# Shaping a nanobody interface against a SUI1 domain-containing protein

The starting design was a nanobody modelled against a helical surface and its neighbouring loops on a SUI1 domain-containing protein from Hymenolepididae.

Target sequence: MKRDQNFRFYDPYADEEIEQPEDGLVHIRVHKQAIHKFVTTVSGVPEKYHLRTILKCCMREFGCKGGIKQNNEFNEVMLLQGDRRTGVYEFLTENNLVSPECIRVHGN

Starting nanobody: QVQLQESGGGLVQAGGSLRLSCAASGSSGSINMAGWYRQAPGKQREFVAISIRDVADYAGSVKGRFTISRDNAKNTVYLQMNSLEPEDTAVYYCNVQIGSRDYWGQGTQVTVSA

Predicted structure:
Amino acid sequence: MKRDQNFRFYDPYADEEIEQPEDGLVHIRVHKQAIHKFVTTVSGVPEKYHLRTILKCCMREFGCKGGIKQNNEFNEVMLLQGDRRTGVYEFLTENNLVSPECIRVHGN
Amino acid sequence: QVQLQESGGGLVQAGGSLRLSCAASGSSGSINMAGWYRQAPGKQREFVAISIRDVADYAGSVKGRFTISRDNAKNTVYLQMNSLEPEDTAVYYCNVQIGSRDYWGQGTQVTVSA
Repeated sequence: MKRDQNFRFYDPYADEEIEQPEDGLVHIRVHKQAIHKFVTTVSGVPEKYHLRTILKCCMREFGCKGGIKQNNEFNEVMLLQGDRRTGVYEFLTENNLVSPECIRVHGN
Repeated sequence: QVQLQESGGGLVQAGGSLRLSCAASGSSGSINMAGWYRQAPGKQREFVAISIRDVADYAGSVKGRFTISRDNAKNTVYLQMNSLEPEDTAVYYCNVQIGSRDYWGQGTQVTVSA
């Protein structure tokens, strides 16, 4: 049984810049930290959506921890504990925040 | 066909309150995202408040004084502004997303006198 007190958010990209293609797309990726431990990253969200508000919605909806990493001066990346690829995709499209054709969900 | 009607601006003394309204009319769907922005003379437009679903967030300068809210039955967004300061003087713009489209109000002037 996992202990909530020992759960801490880990930033798998703390020492590296996350790739941000200039393709106008939102990229949803997952990173495996350990067996049964994943982190989802979401990059390319347009600045007008105030990524912190989207993060709060997602953390509440999925019951998970998360954070925002400053990738560089102009790019922020949302991070969510767990494999939230499907959940983020559905949140963004069902709330009409990002069109499905503007989202790339990566495997691996 | 969506039209935004902003109201509630005006002149108020420091320490006072105003409630801005932004009503969406026409053949509109539900509001997915709502926000308020403001622009003072000689400054860039700045973020004030945003609401997505039932979560709200605020610029640090207005947190604790301003509250964004909605009446979904009326497709109307509100900004309750309390403890107003002269630095809050600006044109306030409503921004809403309905469907996949963004809409902006034409702005309403708020002037806070010392």

Residues are numbered sequentially along each chain, without an antibody scheme. In the binder's CDR2, I50, I52 and V55 covered target H50, T53, K56 and C57. Around them, salt bridges joined binder R53 to target E61, binder D54 to target R60, and binder D57 to target R52 and K56. In CDR1, N32 lay against target N95 and M33 against target Y49, while framework residues Y37 and F47 met target H50. From CDR3, Q97 hydrogen-bonded to the backbone of target N96, and D102 paired with target K48.

All structures and binding outcomes described here were computed, and none was measured. Each round edited the baseline, meaning the best design up to that point.

## 1. D57E and S100E

Together, D57E and S100E were predicted to strengthen binding, and both entered the baseline. In CDR2, the longer E57 kept the salt bridge to target K56 and gave up the one to R52, lying instead along R52, T53 and K56. In CDR3, E100 grazed target S99, where serine had found no steady partner. Binder I50 and I52 also reached target Y49, so broader packing may explain the gain.

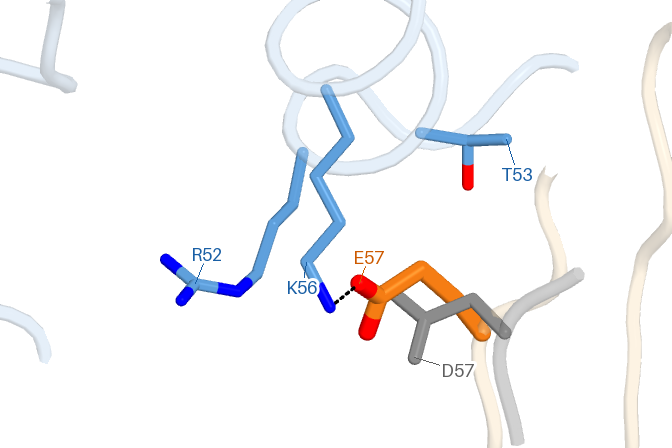
D57E is shown with the old side chain in gray, the new one in orange and target R52, T53 and K56 in blue. In every panel, a dashed line is a polar contact in that particular model; the discussion ignores those that don't recur across predictions.

## 2. D102E

Predicted binding was weaker with D102E, which was discarded. The CDR3 aspartate had both packed against target K48 and formed a salt bridge with it, whereas glutamate kept only the bridge. Binder I52 also lost target Y49. With the charge unchanged, the extra length probably fitted less well.

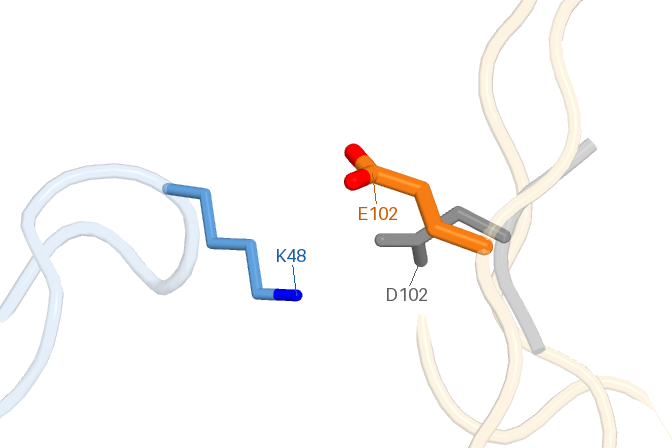
D102E is shown beside target K48.

## 3. I50N and D102E

I50N with D102E scored about level with the baseline, which was retained. In CDR2, N50 stayed against target H50 and hydrogen-bonded to T53, but no longer reached Y49. E102 only brushed target K48, while binder R53 and E100 gained hydrogen bonds to target N95 and S99, respectively. Since D102E alone had been unfavourable, I50N appeared to offset its cost.

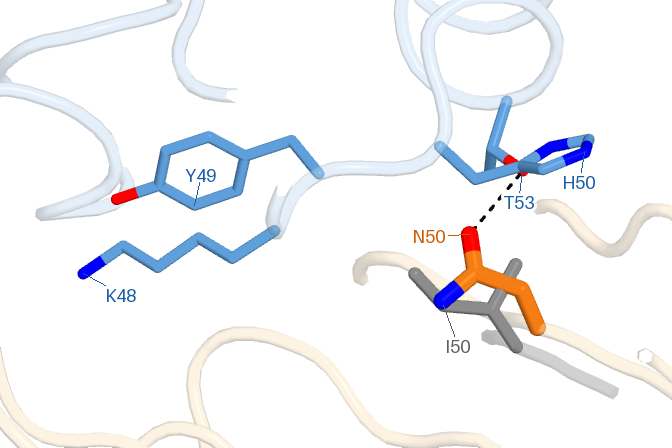
I50N is shown with target K48, Y49, H50 and T53.

## 4. V55Y and Q97M

V55Y and Q97M were predicted to weaken binding greatly and were dropped. V55 had rested on target K56 and C57, while Q97 had hydrogen-bonded to target Y49 and the N96 backbone. The variant could not be placed reliably, so crowding by tyrosine and the loss of glutamine's hydrogen bonds remained only possible causes.

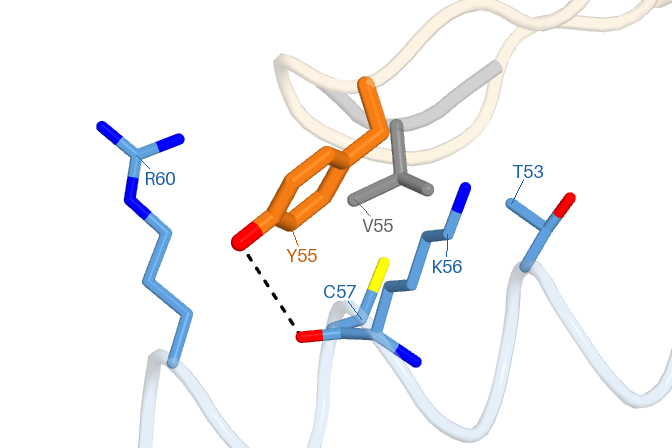
V55Y is shown near target T53, K56, C57 and R60.

## 5. N32L and I52L

The pair N32L and I52L scored far below the baseline and was rejected. N32 had made only glancing contact with target N95 and N96, whereas I52 had sat against target Y49, T53 and C57. Leucine branches differently from isoleucine and may have fitted this patch poorly, but without a dependable complex neither edit could be singled out.

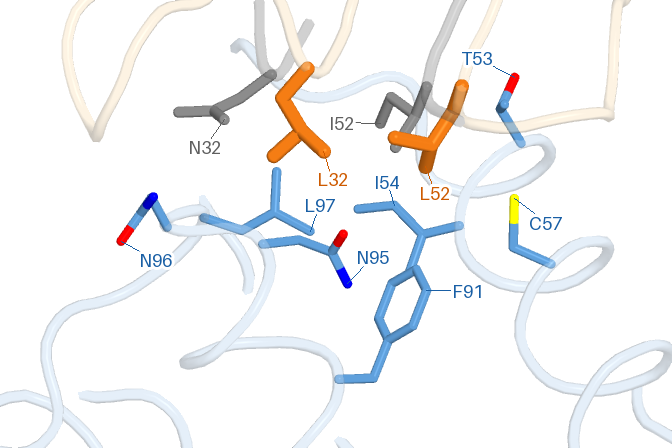
I52L and N32L are shown with target T53, I54, C57, F91, N95, N96 and L97.

## 6. I50R and R53Y

Predicted affinity was much lower with I50R and R53Y, and the baseline stood. I50 had covered target Y49, H50 and T53, while R53 had paired with target E61 and leaned on F91 and N95. No trustworthy binding geometry emerged. A long, charged arginine may have been hard to bury at position 50, although the tyrosine could also have contributed.

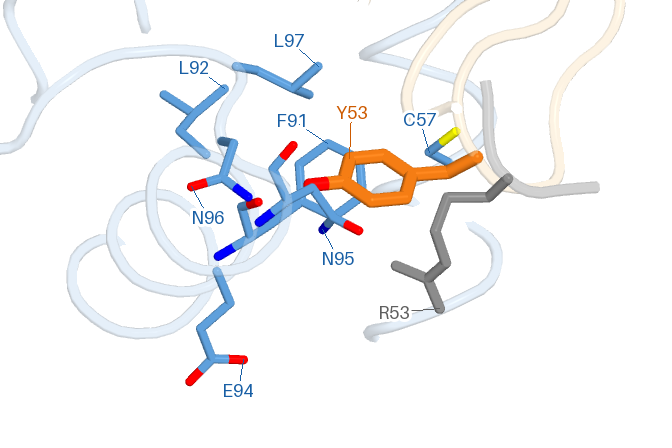
R53Y is laid onto the earlier design's pose, near target C57, F91, E94 and N95.

## 7. I50N and Q97L

Combining I50N with Q97L gave stronger predicted binding and a new baseline. N50 again hydrogen-bonded to target T53, while packing against both H50 and T53. Binder L97 exchanged glutamine's hydrogen bonds for nonpolar contact with target Y49 and the target's own L97. Binder R53 added bonds to target E94 and N95, and E100 to target S99. An amide beside a threonine hydroxyl and a leucine beside hydrophobic residues were both plausible matches.

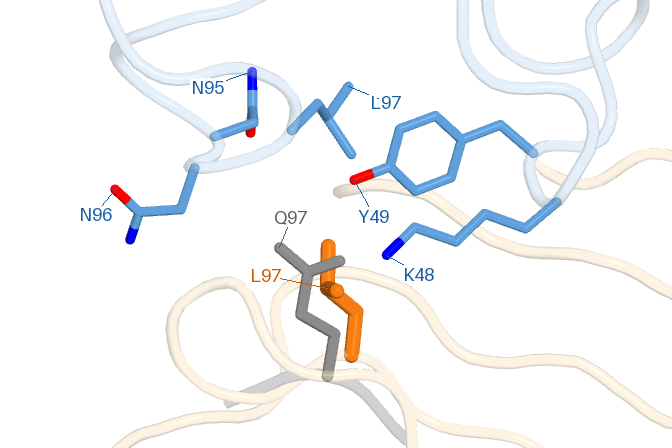
Q97L is shown with target K48, Y49, N95, N96 and L97.

## 8. R53A

R53A scored above the baseline and was carried forward. Arginine had formed salt bridges with target E61 and E94, a hydrogen bond with N95 and a contact with F91, whereas alanine scarcely reached N95. However, binder N32 shifted to target N96 and hydrogen-bonded to its backbone, and I52 gained target L97. Removing a bulky, flexible side chain may have let its neighbours settle, outweighing the lost charge pairs.

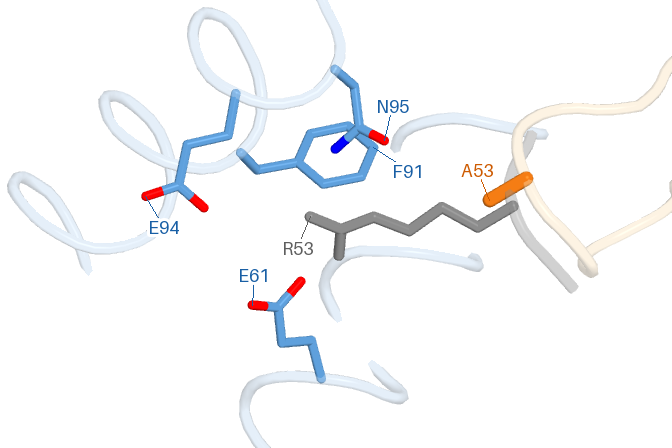
R53A is shown with target E61, F91, E94 and N95.

## 9. I52G

I52G was predicted to weaken binding sharply and was not kept. I52 had nestled among target T53, I54, C57 and L97, and the glycine variant had no reliable placement. This single edit suggested that the side chain was a hydrophobic anchor, since glycine would both leave a cavity and loosen CDR2.

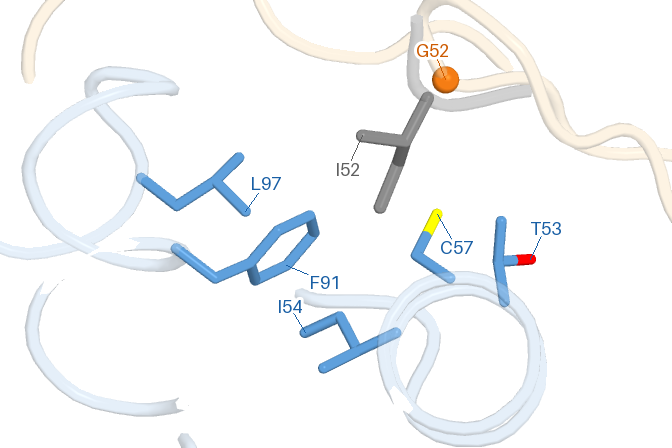
I52G is laid onto the earlier design's pose, among target T53, I54, C57, F91 and L97.

## 10. R101S

Predicted binding was essentially unchanged by R101S, so the baseline kept its arginine. Neither residue held a steady contact with the target, consistent with this CDR3 side chain lying outside the interface.

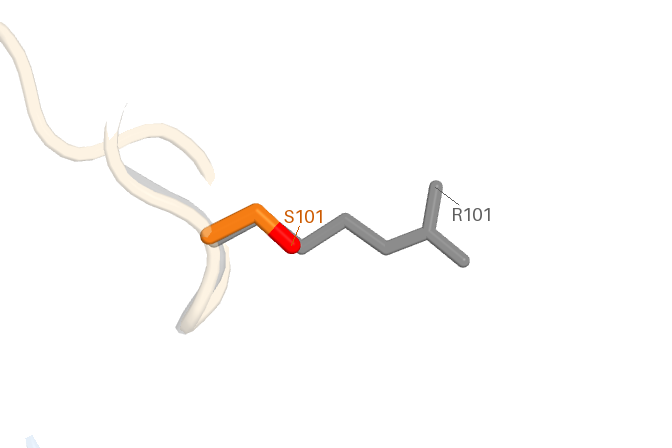
R101S is shown with no target residue close enough to be drawn.

## 11. V55P and L97M

With V55P and L97M, predicted affinity was far lower, and both were set aside. V55 had covered target K56 and C57, and binder L97 had met target Y49 and L97. The new complex was too uncertain to interpret. Proline might have distorted CDR2, or flexible methionine might have packed less well than leucine.

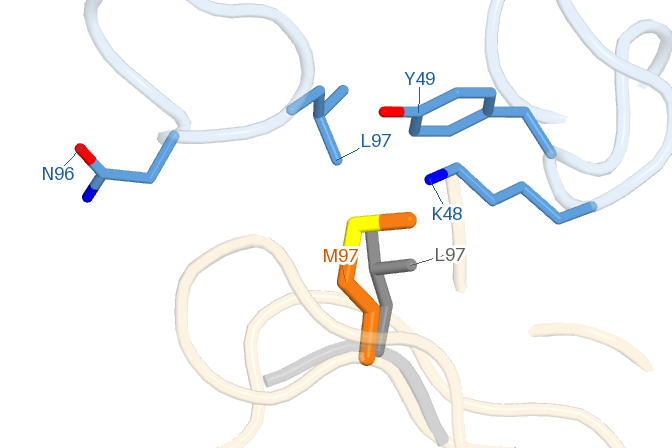
Binder L97M is laid onto the earlier design's pose, beside target K48, Y49, N96 and L97.

## 12. G99K and D102S

The CDR3 edits G99K and D102S were predicted to strengthen binding and joined the baseline. G99 had skimmed target N96, while K99 had no steady partner. D102 had by then been touching target K48 without a salt bridge, and serine preserved that contact. Binder N50 regained packing against target T53, but N32 lost its hydrogen bond to target N96. These small shifts did not clearly explain the gain.

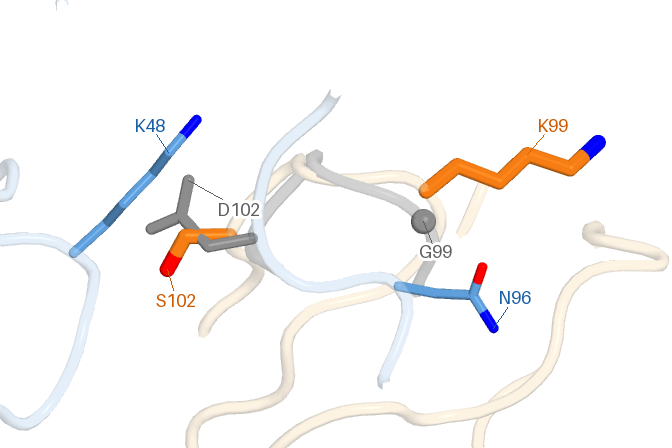
D102S and G99K are shown with target K48 and N96.

## 13. M33Y and A56T

M33Y with A56T scored far below the baseline, which stayed in place. M33 had lain against target Y49 and H50, and the backbone of binder A56 had hydrogen-bonded to target K56. The variant's position was unresolved. Either a rigid ring in CDR1 or a branched residue in CDR2 could have disturbed this close approach.

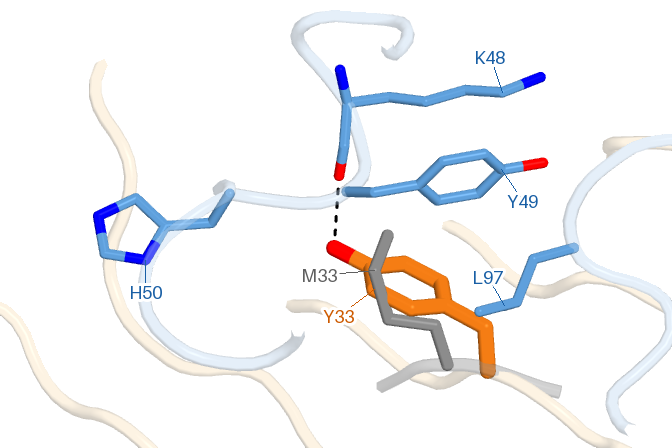
M33Y is shown with target K48, Y49, H50 and L97.

## 14. N50I and D54T

Predicted binding was much weaker after N50I and D54T, and neither was adopted. Isoleucine still met target H50 and T53 but could not supply the hydrogen bond to T53. Neutral T54 hardly reached target R60, where aspartate had formed a salt bridge. Binder I52 also lost target I54, and A56 its backbone bond to target K56, suggesting that the two polar contacts had helped seat CDR2.

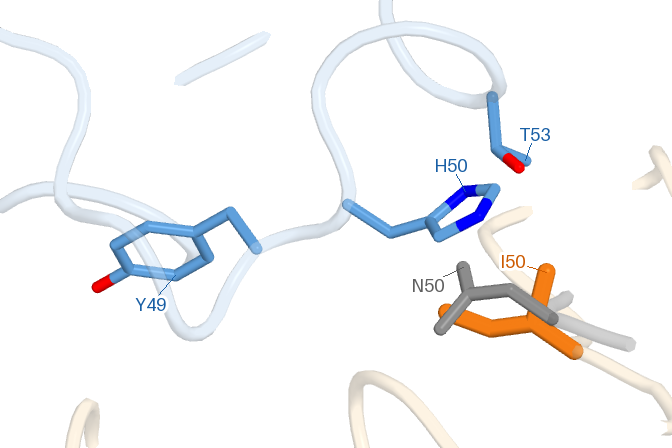
N50I is shown with target Y49, H50 and T53.

## 15. M33F and N50I

M33F and N50I gave far lower predicted affinity, leaving the baseline unchanged. M33 had contacted target Y49 and H50, next to the hydrogen bond from N50 to target T53. No credible arrangement was found for the variant. An aromatic ring may have been too bulky at position 33, but its effect could not be separated from the loss of asparagine.

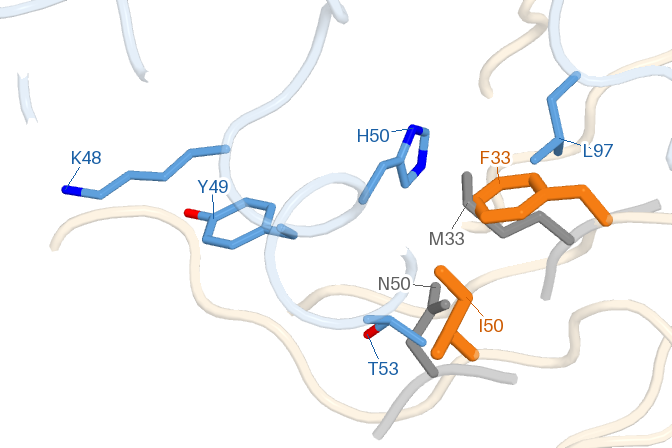
M33F and N50I are shown with target K48, Y49, H50, T53 and L97.

## 16. Y58M and E100K

Y58M with E100K made little difference to predicted binding and was not retained. The CDR2 edit removed only a marginal contact with target R52. K100 lost glutamate's hydrogen bonds to target S99, but kept the backbone bond to target K48 and the packing against V98 and S99, and added N96. Charge therefore seemed less important here than backbone placement and packing.

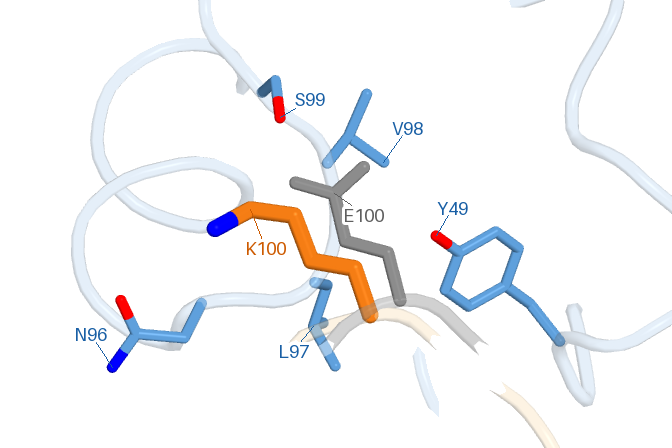
E100K is shown with target Y49, N96, L97, V98 and S99.

## 17. E57D and L97V

E57D and L97V scored on a par with the baseline and did not replace it. D57 kept the salt bridge to target K56 and added contact with H50. The smaller V97 held target Y49 but lost target K48 and L97. Binder M33 reached target I54 and L97, and I52 exchanged target L97 for F91, so repacking may have compensated.

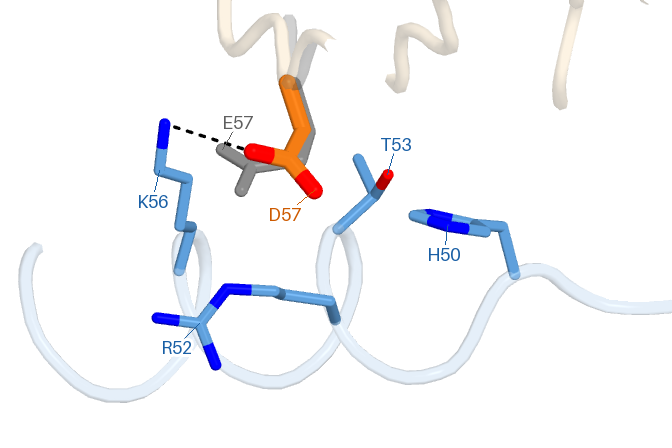
E57D is shown with target H50, R52, T53 and K56.

## The best design and what the target favours

The baseline from round 12 was the best design overall, with far stronger predicted binding than the start. It carried I50N, R53A, D57E, Q97L, G99K, S100E and D102S, and its interface was modelled with confidence.

Final nanobody: QVQLQESGGGLVQAGGSLRLSCAASGSSGSINMAGWYRQAPGKQREFVANSIADVAEYAGSVKGRFTISRDNAKNTVYLQMNSLEPEDTAVYYCNVLIKERSYWGQGTQVTVSA

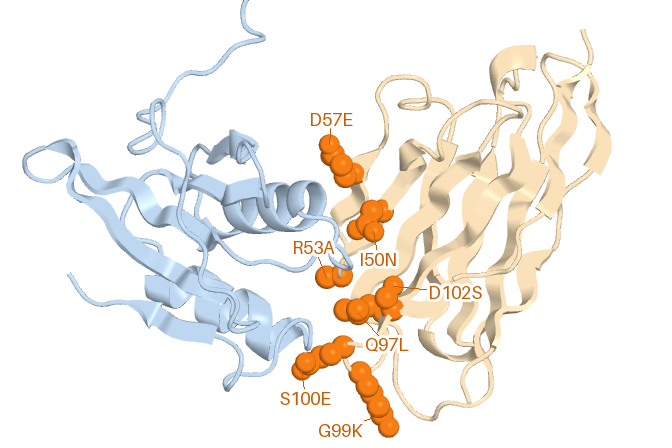
The whole final complex is shown with the target in pale blue, the binder in pale orange and the side chains that differ from the start as orange spheres.

The predictions favoured a compact hydrophobic centre with a polar rim. Binder I52 was the clearest anchor, against target T53, I54, C57 and L97. It was supported by M33, F47 and V55, and by leucine or valine at binder position 97 over target Y49. Around this centre, the preferred designs had N50 to hydrogen-bond with target T53, D54 opposite target R60, and either acid at position 57 opposite target K56. Small alanine did better than arginine at position 53, despite forming no salt bridges. In CDR3, position 100 accepted a long side chain of either charge, position 101 mattered little, and K99 and S102 were favoured as a pair.

The predictions argued most directly against removing the I52 side chain or lengthening aspartate to glutamate at position 102. They also disfavoured designs with aromatics at 33, arginine or restored isoleucine at 50, leucine at 52, threonine at 54, tyrosine or proline at 55, or methionine at 97, although each of these was tested only alongside another edit.